The site on the CRISPR-associated endoribonuclease Cas2 posed a mixed chemical problem. A helix rich in lysine and arginine lay beside a patch of tyrosine and methionine, so a binder had to accommodate flexible positive charges, aromatic rings and nonpolar surface close together.

Target sequence: MRLMVFFDLPVNTKQRRKEYSRFRKSLINDGFMMLQYSVYVRLTRNHDDAQKHLRIVEANLPPAGSVRAMIVTEKQYTQMKLLCGAQMKDEHFLDTKDLLEI

Starting design, an 85-residue minibinder: QNVEIRFNNIRISAEDLKEALLALGLEVDDDFFLDELRFVAGGRSGSDPGRITEAQFAEFLRIVVLNITDEQIRKVFEYIKRVLQ

Every structure described here, and every gain, loss or lack of change in binding, was a computational estimate rather than a measurement. Each round made substitutions in the reference, meaning the best design up to that point, and was judged against it.

## Round 1: positions 10 and 36

Ile10Leu changed a residue in the binder's second strand that had no steady target contact. Glu36Arg, in helix 2, replaced a glutamate that hydrogen-bonded to target Ser21 and formed salt bridges with Arg24 and Lys25.

The variant was a far poorer predicted binder and could not be placed confidently on Cas2. Setting a positive charge against two others was the likely cause, although the substitutions were not tested separately.

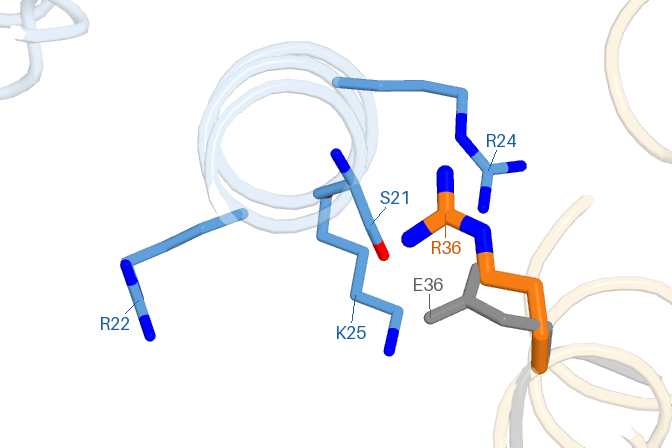
Glu36Arg laid onto the earlier pose, with the old side chain gray, the new one orange, and target Ser21, Arg22, Arg24 and Lys25 blue. Only one of the repeated predictions is pictured each time, with dashes for its possible hydrogen bonds; some don't hold up in repeat predictions, and the text doesn't count them.

## Round 2: position 36

Glu36Asp shortened the same binder side chain, the partner of target Ser21, Arg24 and Lys25, by one methylene.

Predicted affinity decreased sharply, and no reliable pose emerged. Negative charge alone appeared insufficient, probably because the carboxylate needed glutamate's reach.

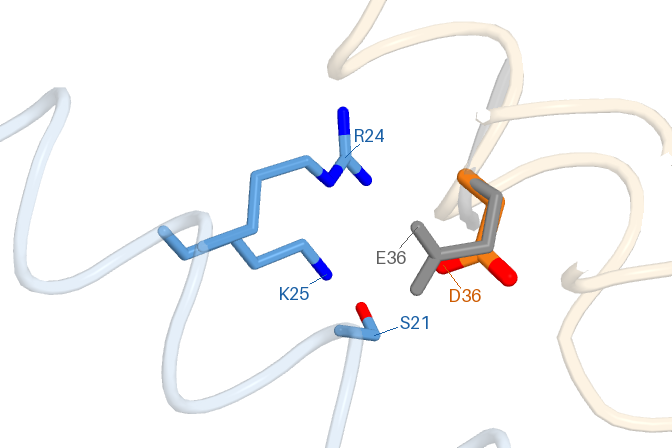
Glu36Asp overlaid on the earlier pose, beside target Ser21, Arg24 and Lys25.

## Round 3: position 8

Asn8Gly removed a binder loop side chain that made no lasting contact with Cas2.

Predicted binding was essentially unchanged, and the starting design remained the reference. Glycine made no steady contact either, consistent with a position outside the interface.

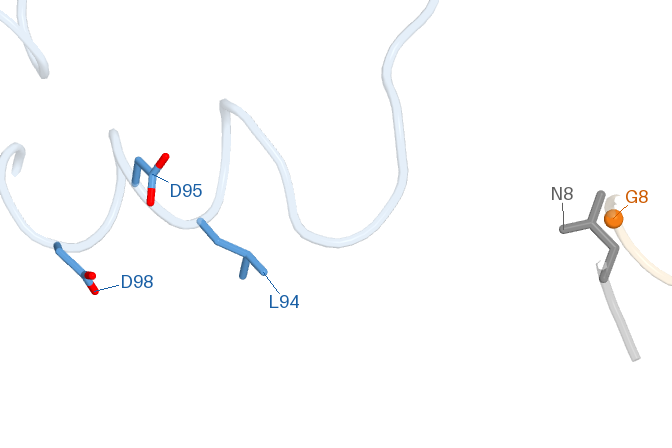
Asn8Gly, shown with target Leu94, Asp95 and Asp98.

## Round 4: positions 65 and 66

Val65Tyr and Leu66His altered the binder loop after helix 3. Val65 had grazed target Arg17, while Leu66 had rested against Asn12, Thr13 and Arg17.

The pair was predicted to weaken binding greatly, and the binder's placement became uncertain. Two rings with polar groups may have fitted badly where aliphatic side chains had sat, but neither could be blamed individually.

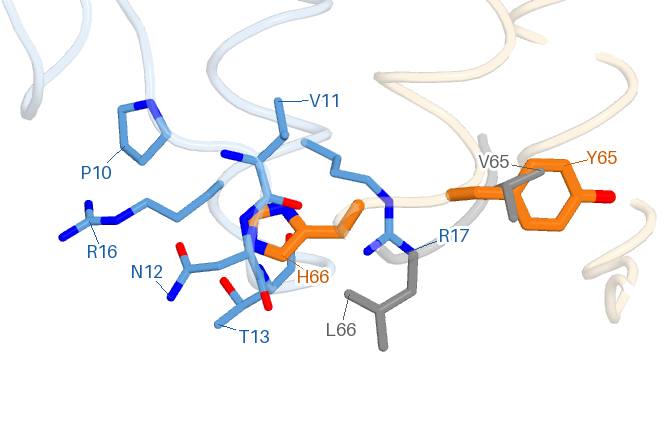
Val65Tyr and Leu66His superimposed on the earlier pose, near target Asn12, Thr13 and Arg17.

## Round 5: positions 51 and 55

Arg51Lys changed a binder loop residue without a steady target partner. Ala55Asp, in helix 3, replaced a methyl group that only brushed target Met34 and Tyr37.

Predicted affinity increased, and the variant became the reference. In a shifted pose, Asp55 lay against target Gln36 and Tyr37 and hydrogen-bonded to the Tyr37 backbone, while Lys51 stayed unengaged. The added hydrogen bond was a plausible source of the gain, though Ala55Asp was never tested alone.

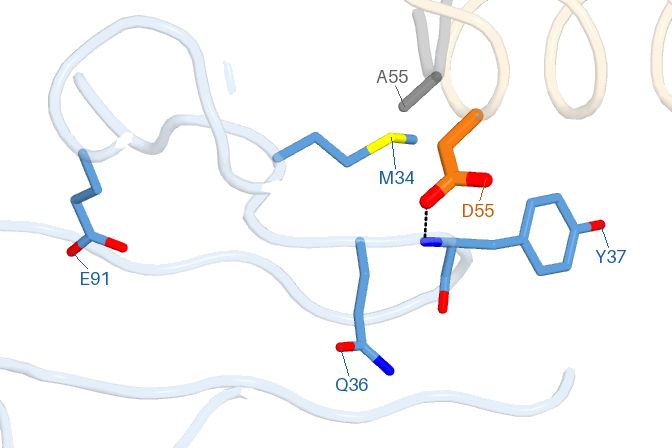
Ala55Asp with target Met34, Gln36, Tyr37 and Glu91.

## Round 6: positions 54, 62 and 67

Glu54Phe and Arg62Asp in binder helix 3 were combined with Asn67Tyr in the following loop. In this reference, Glu54 had no steady contact, Arg62 leaned on target Tyr37, and Asn67 skimmed target Val11 and Asn12.

The result was a much poorer predicted binder. Asp62 hydrogen-bonded to target Tyr37 and Tyr67 to the backbone of target Asn12, while Phe54 found no partner. The pose moved, however, and packing was lost between binder Asp55 and target Gln36, and between binder Glu59 and target Tyr40. The new hydrogen bonds may have come at the expense of the existing fit.

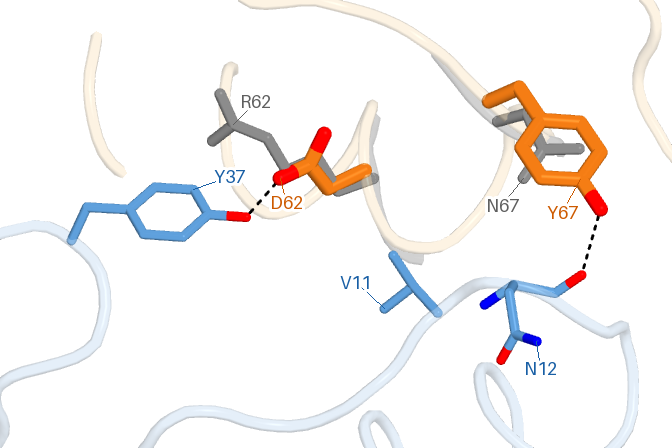
Arg62Asp and Asn67Tyr with target Val11, Asn12 and Tyr37.

## Round 7: position 32

Phe32Met replaced a ring in binder helix 2 that lay against target Arg17 and Lys18.

The substitution was predicted to strengthen binding and was carried forward. Methionine kept both contacts, and the pose shifted. Binder Asp29 gained a salt bridge to target Arg17, and binder Asp31 gained packing and a salt bridge with target Lys14. Binder Glu59 and Leu66 lost packing against target Tyr40 and Arg17, respectively. A flexible side chain probably let the nearby acidic loop settle against the basic helix.

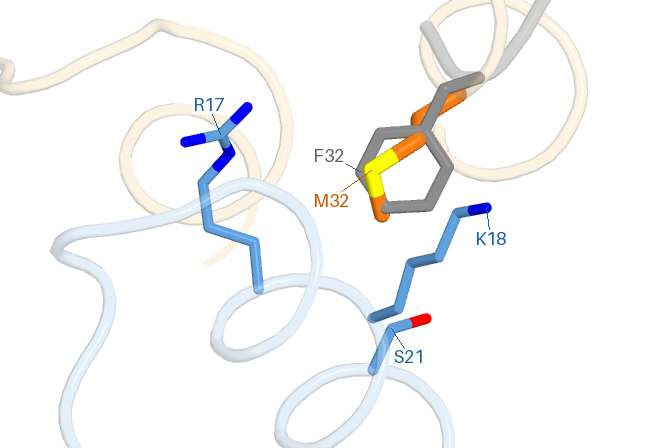
Phe32Met beside target Arg17, Lys18 and Ser21.

## Round 8: positions 44, 62 and 66

The binder received Arg44Gly, Arg62His and Leu66Ala. Loop residues Arg44 and Leu66 had only glancing contacts with target Met33 and Arg17, respectively, and Arg62 rested on target Tyr37.

This was a better predicted binder, and all three substitutions entered the reference. His62 still met target Tyr37, Gly44 grazed Ile28, and Ala66 grazed Arg17, while binder Asp31 lost its packing against target Lys14. The contacts did not explain the gain, although removing two arginines may have eased repulsion from the basic site.

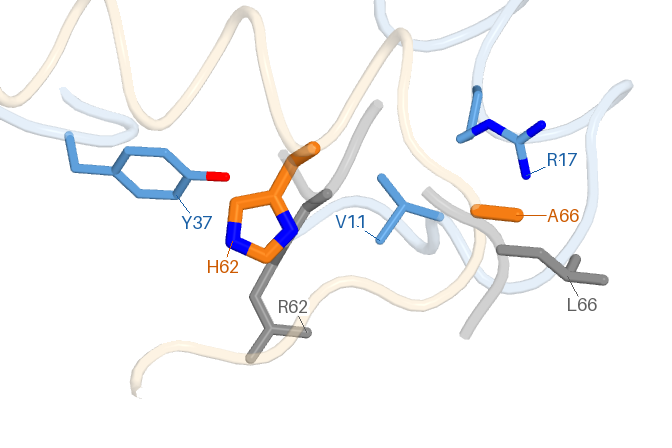
Arg62His and Leu66Ala with target Val11, Arg17 and Tyr37.

## Round 9: positions 45, 48 and 74

Ser45Ala and Asp48Ile in a binder loop accompanied Arg74Gln in helix 4. None of the original residues touched Cas2 consistently.

Predicted affinity stayed about level, so the reference was kept. Ala45 lightly touched target Ile28, Met33 and Met34, apparently too little to matter, and the other two remained unengaged.

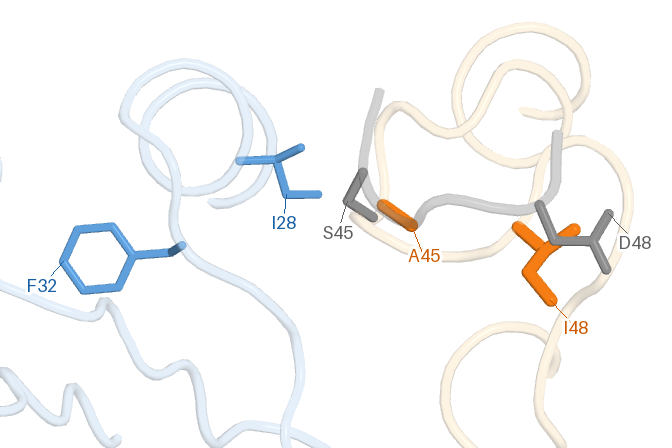
Ser45Ala and Asp48Ile with target Ile28 and Phe32.

## Round 10: position 59

Glu59Asp shortened a residue in binder helix 3. The glutamate had hydrogen-bonded to target Tyr20 and Tyr40, formed a salt bridge with Arg24, and nestled among Tyr20, Arg24, Met34 and Tyr37.

A large decrease in predicted affinity followed. Aspartate retained the salt bridge and the Tyr20 hydrogen bond but lost the Tyr40 bond and the packing against Arg24. Binder Ala58 also stopped packing against target Tyr37. The longer side chain seemed necessary to reach both tyrosine hydroxyls.

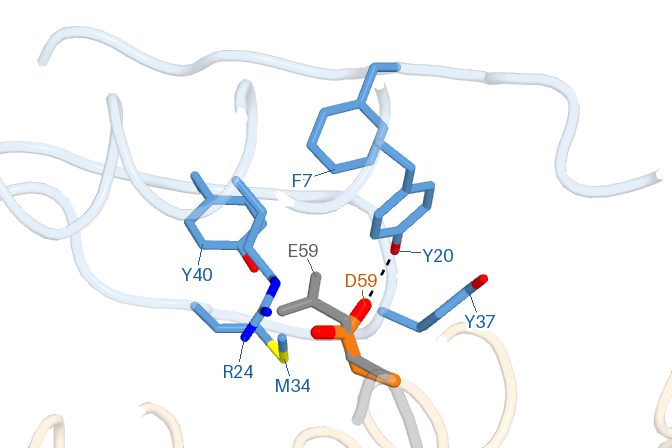
Glu59Asp among target Phe7, Tyr20, Arg24, Met34, Tyr37 and Tyr40.

## Round 11: positions 32, 62 and 66

Met32Phe and His62Arg restored two starting residues, alongside Ala66Pro. Met32 had contacted target Arg17 and Lys18, His62 had met Tyr37, and Ala66 had brushed Arg17.

Together they were predicted to weaken binding severely. In an altered pose, Phe32 touched target Arg17 and Ser21, Arg62 had no steady partner, and Pro66 still grazed Arg17. The salt bridges from binder Asp29 to target Arg17 and from Asp31 to Lys14 disappeared, as did Asp55's packing against Gln36. Losing those bridges mirrored round 7 and suggested a role for Phe32, though the other substitutions could have contributed.

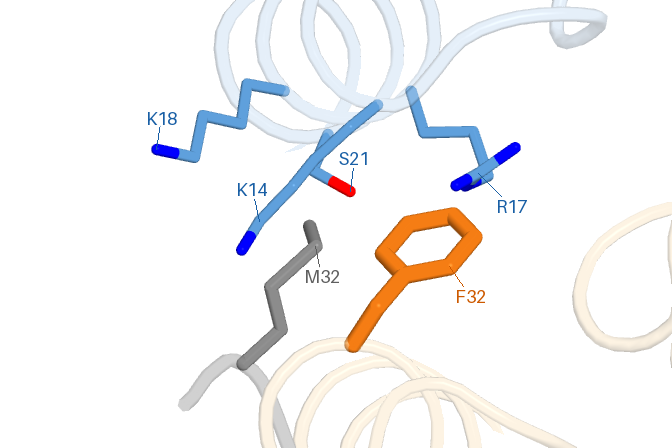
Met32Phe with target Lys14, Arg17, Lys18 and Ser21.

## Round 12: positions 32 and 39

Met32Trp and Phe39Ile both altered binder helix 2. Met32 had lain against target Arg17 and Lys18, and Phe39 across Arg24, Lys25 and Ile28.

The variant was a far poorer predicted binder. The pose changed, leaving Trp32 against target Lys14 and Ile39 against only Lys25, although binder Glu59 gained packing with target Tyr40. Tryptophan may have been too bulky, or isoleucine too compact to cover the same surface, but the effects could not be separated.

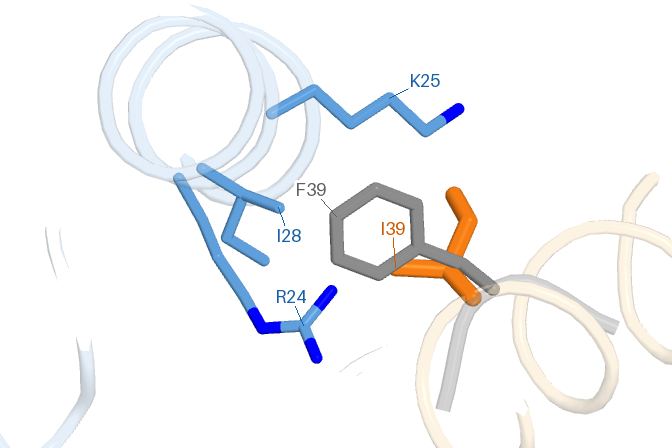
Phe39Ile with target Arg24, Lys25 and Ile28, the old binder laid onto the new pose.

## Round 13: positions 8 and 9

Asn8Asp and Asn9Gly changed adjacent binder loop residues, neither in steady contact with Cas2.

Predicted binding hardly changed, and the substitutions were not retained. The pose shifted, but both positions stayed out of the interface. Extra negative charge seemed to offer little without a partner.

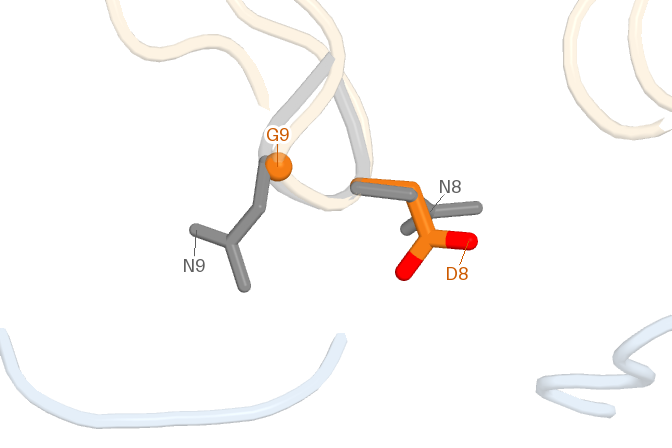
Asn8Asp and Asn9Gly, with the old binder laid onto the new pose and no target residue close enough to draw.

## Round 14: position 36

Glu36Gln put a neutral amide of similar length in place of the binder carboxylate that engaged target Ser21, Arg24 and Lys25.

Predicted affinity decreased steeply. Gln36 hydrogen-bonded to Ser21 and Arg24 but formed neither salt bridge, and a new bridge from binder Asp35 to target Lys25 did not compensate. With round 2, this suggested that the position needed both charge and length.

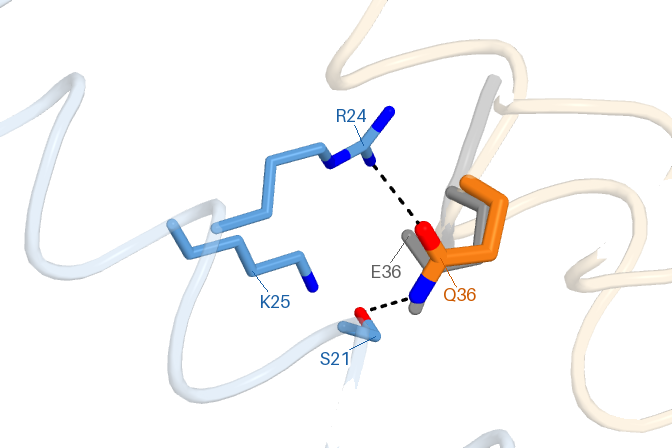
Glu36Gln facing target Ser21, Arg24 and Lys25.

## Round 15: positions 36, 55 and 63

Glu36Gln, at the contact with target Ser21, Arg24 and Lys25, was joined by Asp55Tyr and Ile63Glu in binder helix 3. Asp55 had engaged target Gln36 and Tyr37. Ile63 had sat against target Tyr20, Ser21 and Arg24, with a backbone hydrogen bond to Arg17.

The combination was predicted to weaken binding greatly and yielded no trustworthy pose. Because Glu36Gln was already damaging alone, any further cost of a bulky residue at 55 or a charge at 63 remained unknown.

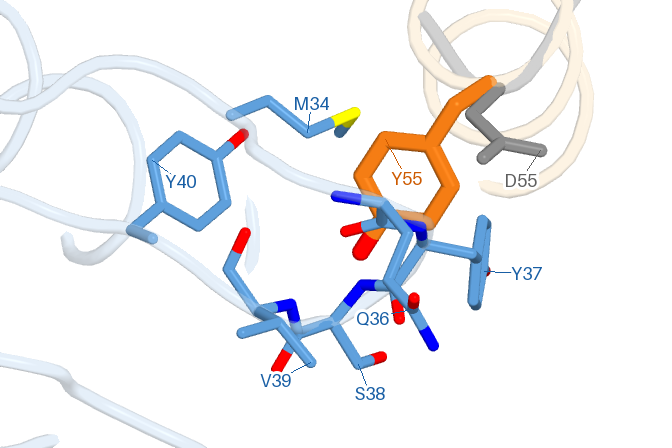
Asp55Tyr overlaid on the earlier pose, near target Met34, Gln36, Tyr37 and Tyr40.

## Round 16: position 44

Gly44Ile added a branched side chain at a binder loop position that lightly touched target Ile28.

The effect on predicted affinity was neutral, and the reference stood. Isoleucine made the same marginal contact, suggesting that its extra bulk found little to pack against.

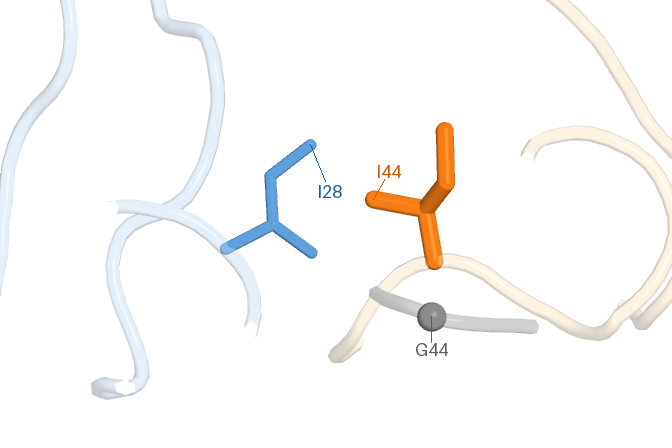
Gly44Ile near target Ile28.

## The resulting design and what Cas2 favored

The best design came from round 8 and was a far better predicted binder than the start, with a confidently modelled interface. It carried Phe32Met, Arg44Gly, Arg51Lys, Ala55Asp, Arg62His and Leu66Ala.

Final sequence: QNVEIRFNNIRISAEDLKEALLALGLEVDDDMFLDELRFVAGGGSGSDPGKITEDQFAEFLHIVVANITDEQIRKVFEYIKRVLQ

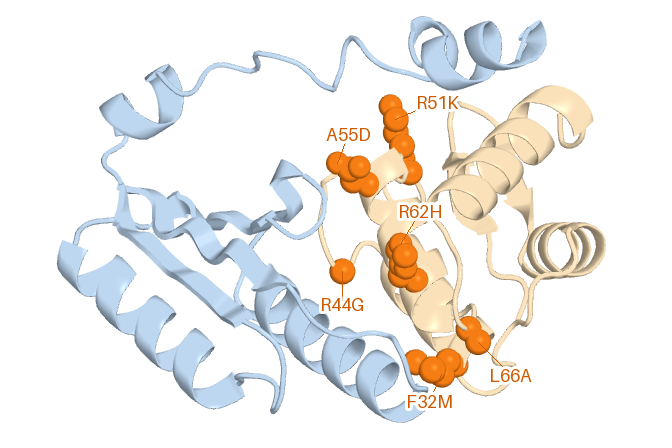
The whole final complex, with the target pale blue, the binder pale orange, and side chains that differ from the start as orange spheres.

The predictions favored precisely placed carboxylates. Binder Glu36 engaged target Ser21, Arg24 and Lys25, while binder Glu59 linked target Tyr20, Tyr40 and Arg24, and both positions called for glutamate's length. On either side, binder Asp29 and Asp31 paired with the basic patch at target Lys14 and Arg17, and binder Asp55 reached the backbone of target Tyr37.

Around these charges, the predictions favored flexible methionine at binder position 32. Aromatic Phe39 and aliphatic Ile63 covered the target helix, and binder Gln56, Ala58 and His62 covered target Met34 and Tyr37, although none of these five was tested alone.

The predictions argued against shortening either key glutamate or neutralizing Glu36. With less certainty, they also disfavored positive charge at 36 and large rings at 32 or together at 65 and 66. Substitutions at binder positions 8, 9, 45, 48 and 74, or added bulk at 44, made little predicted difference.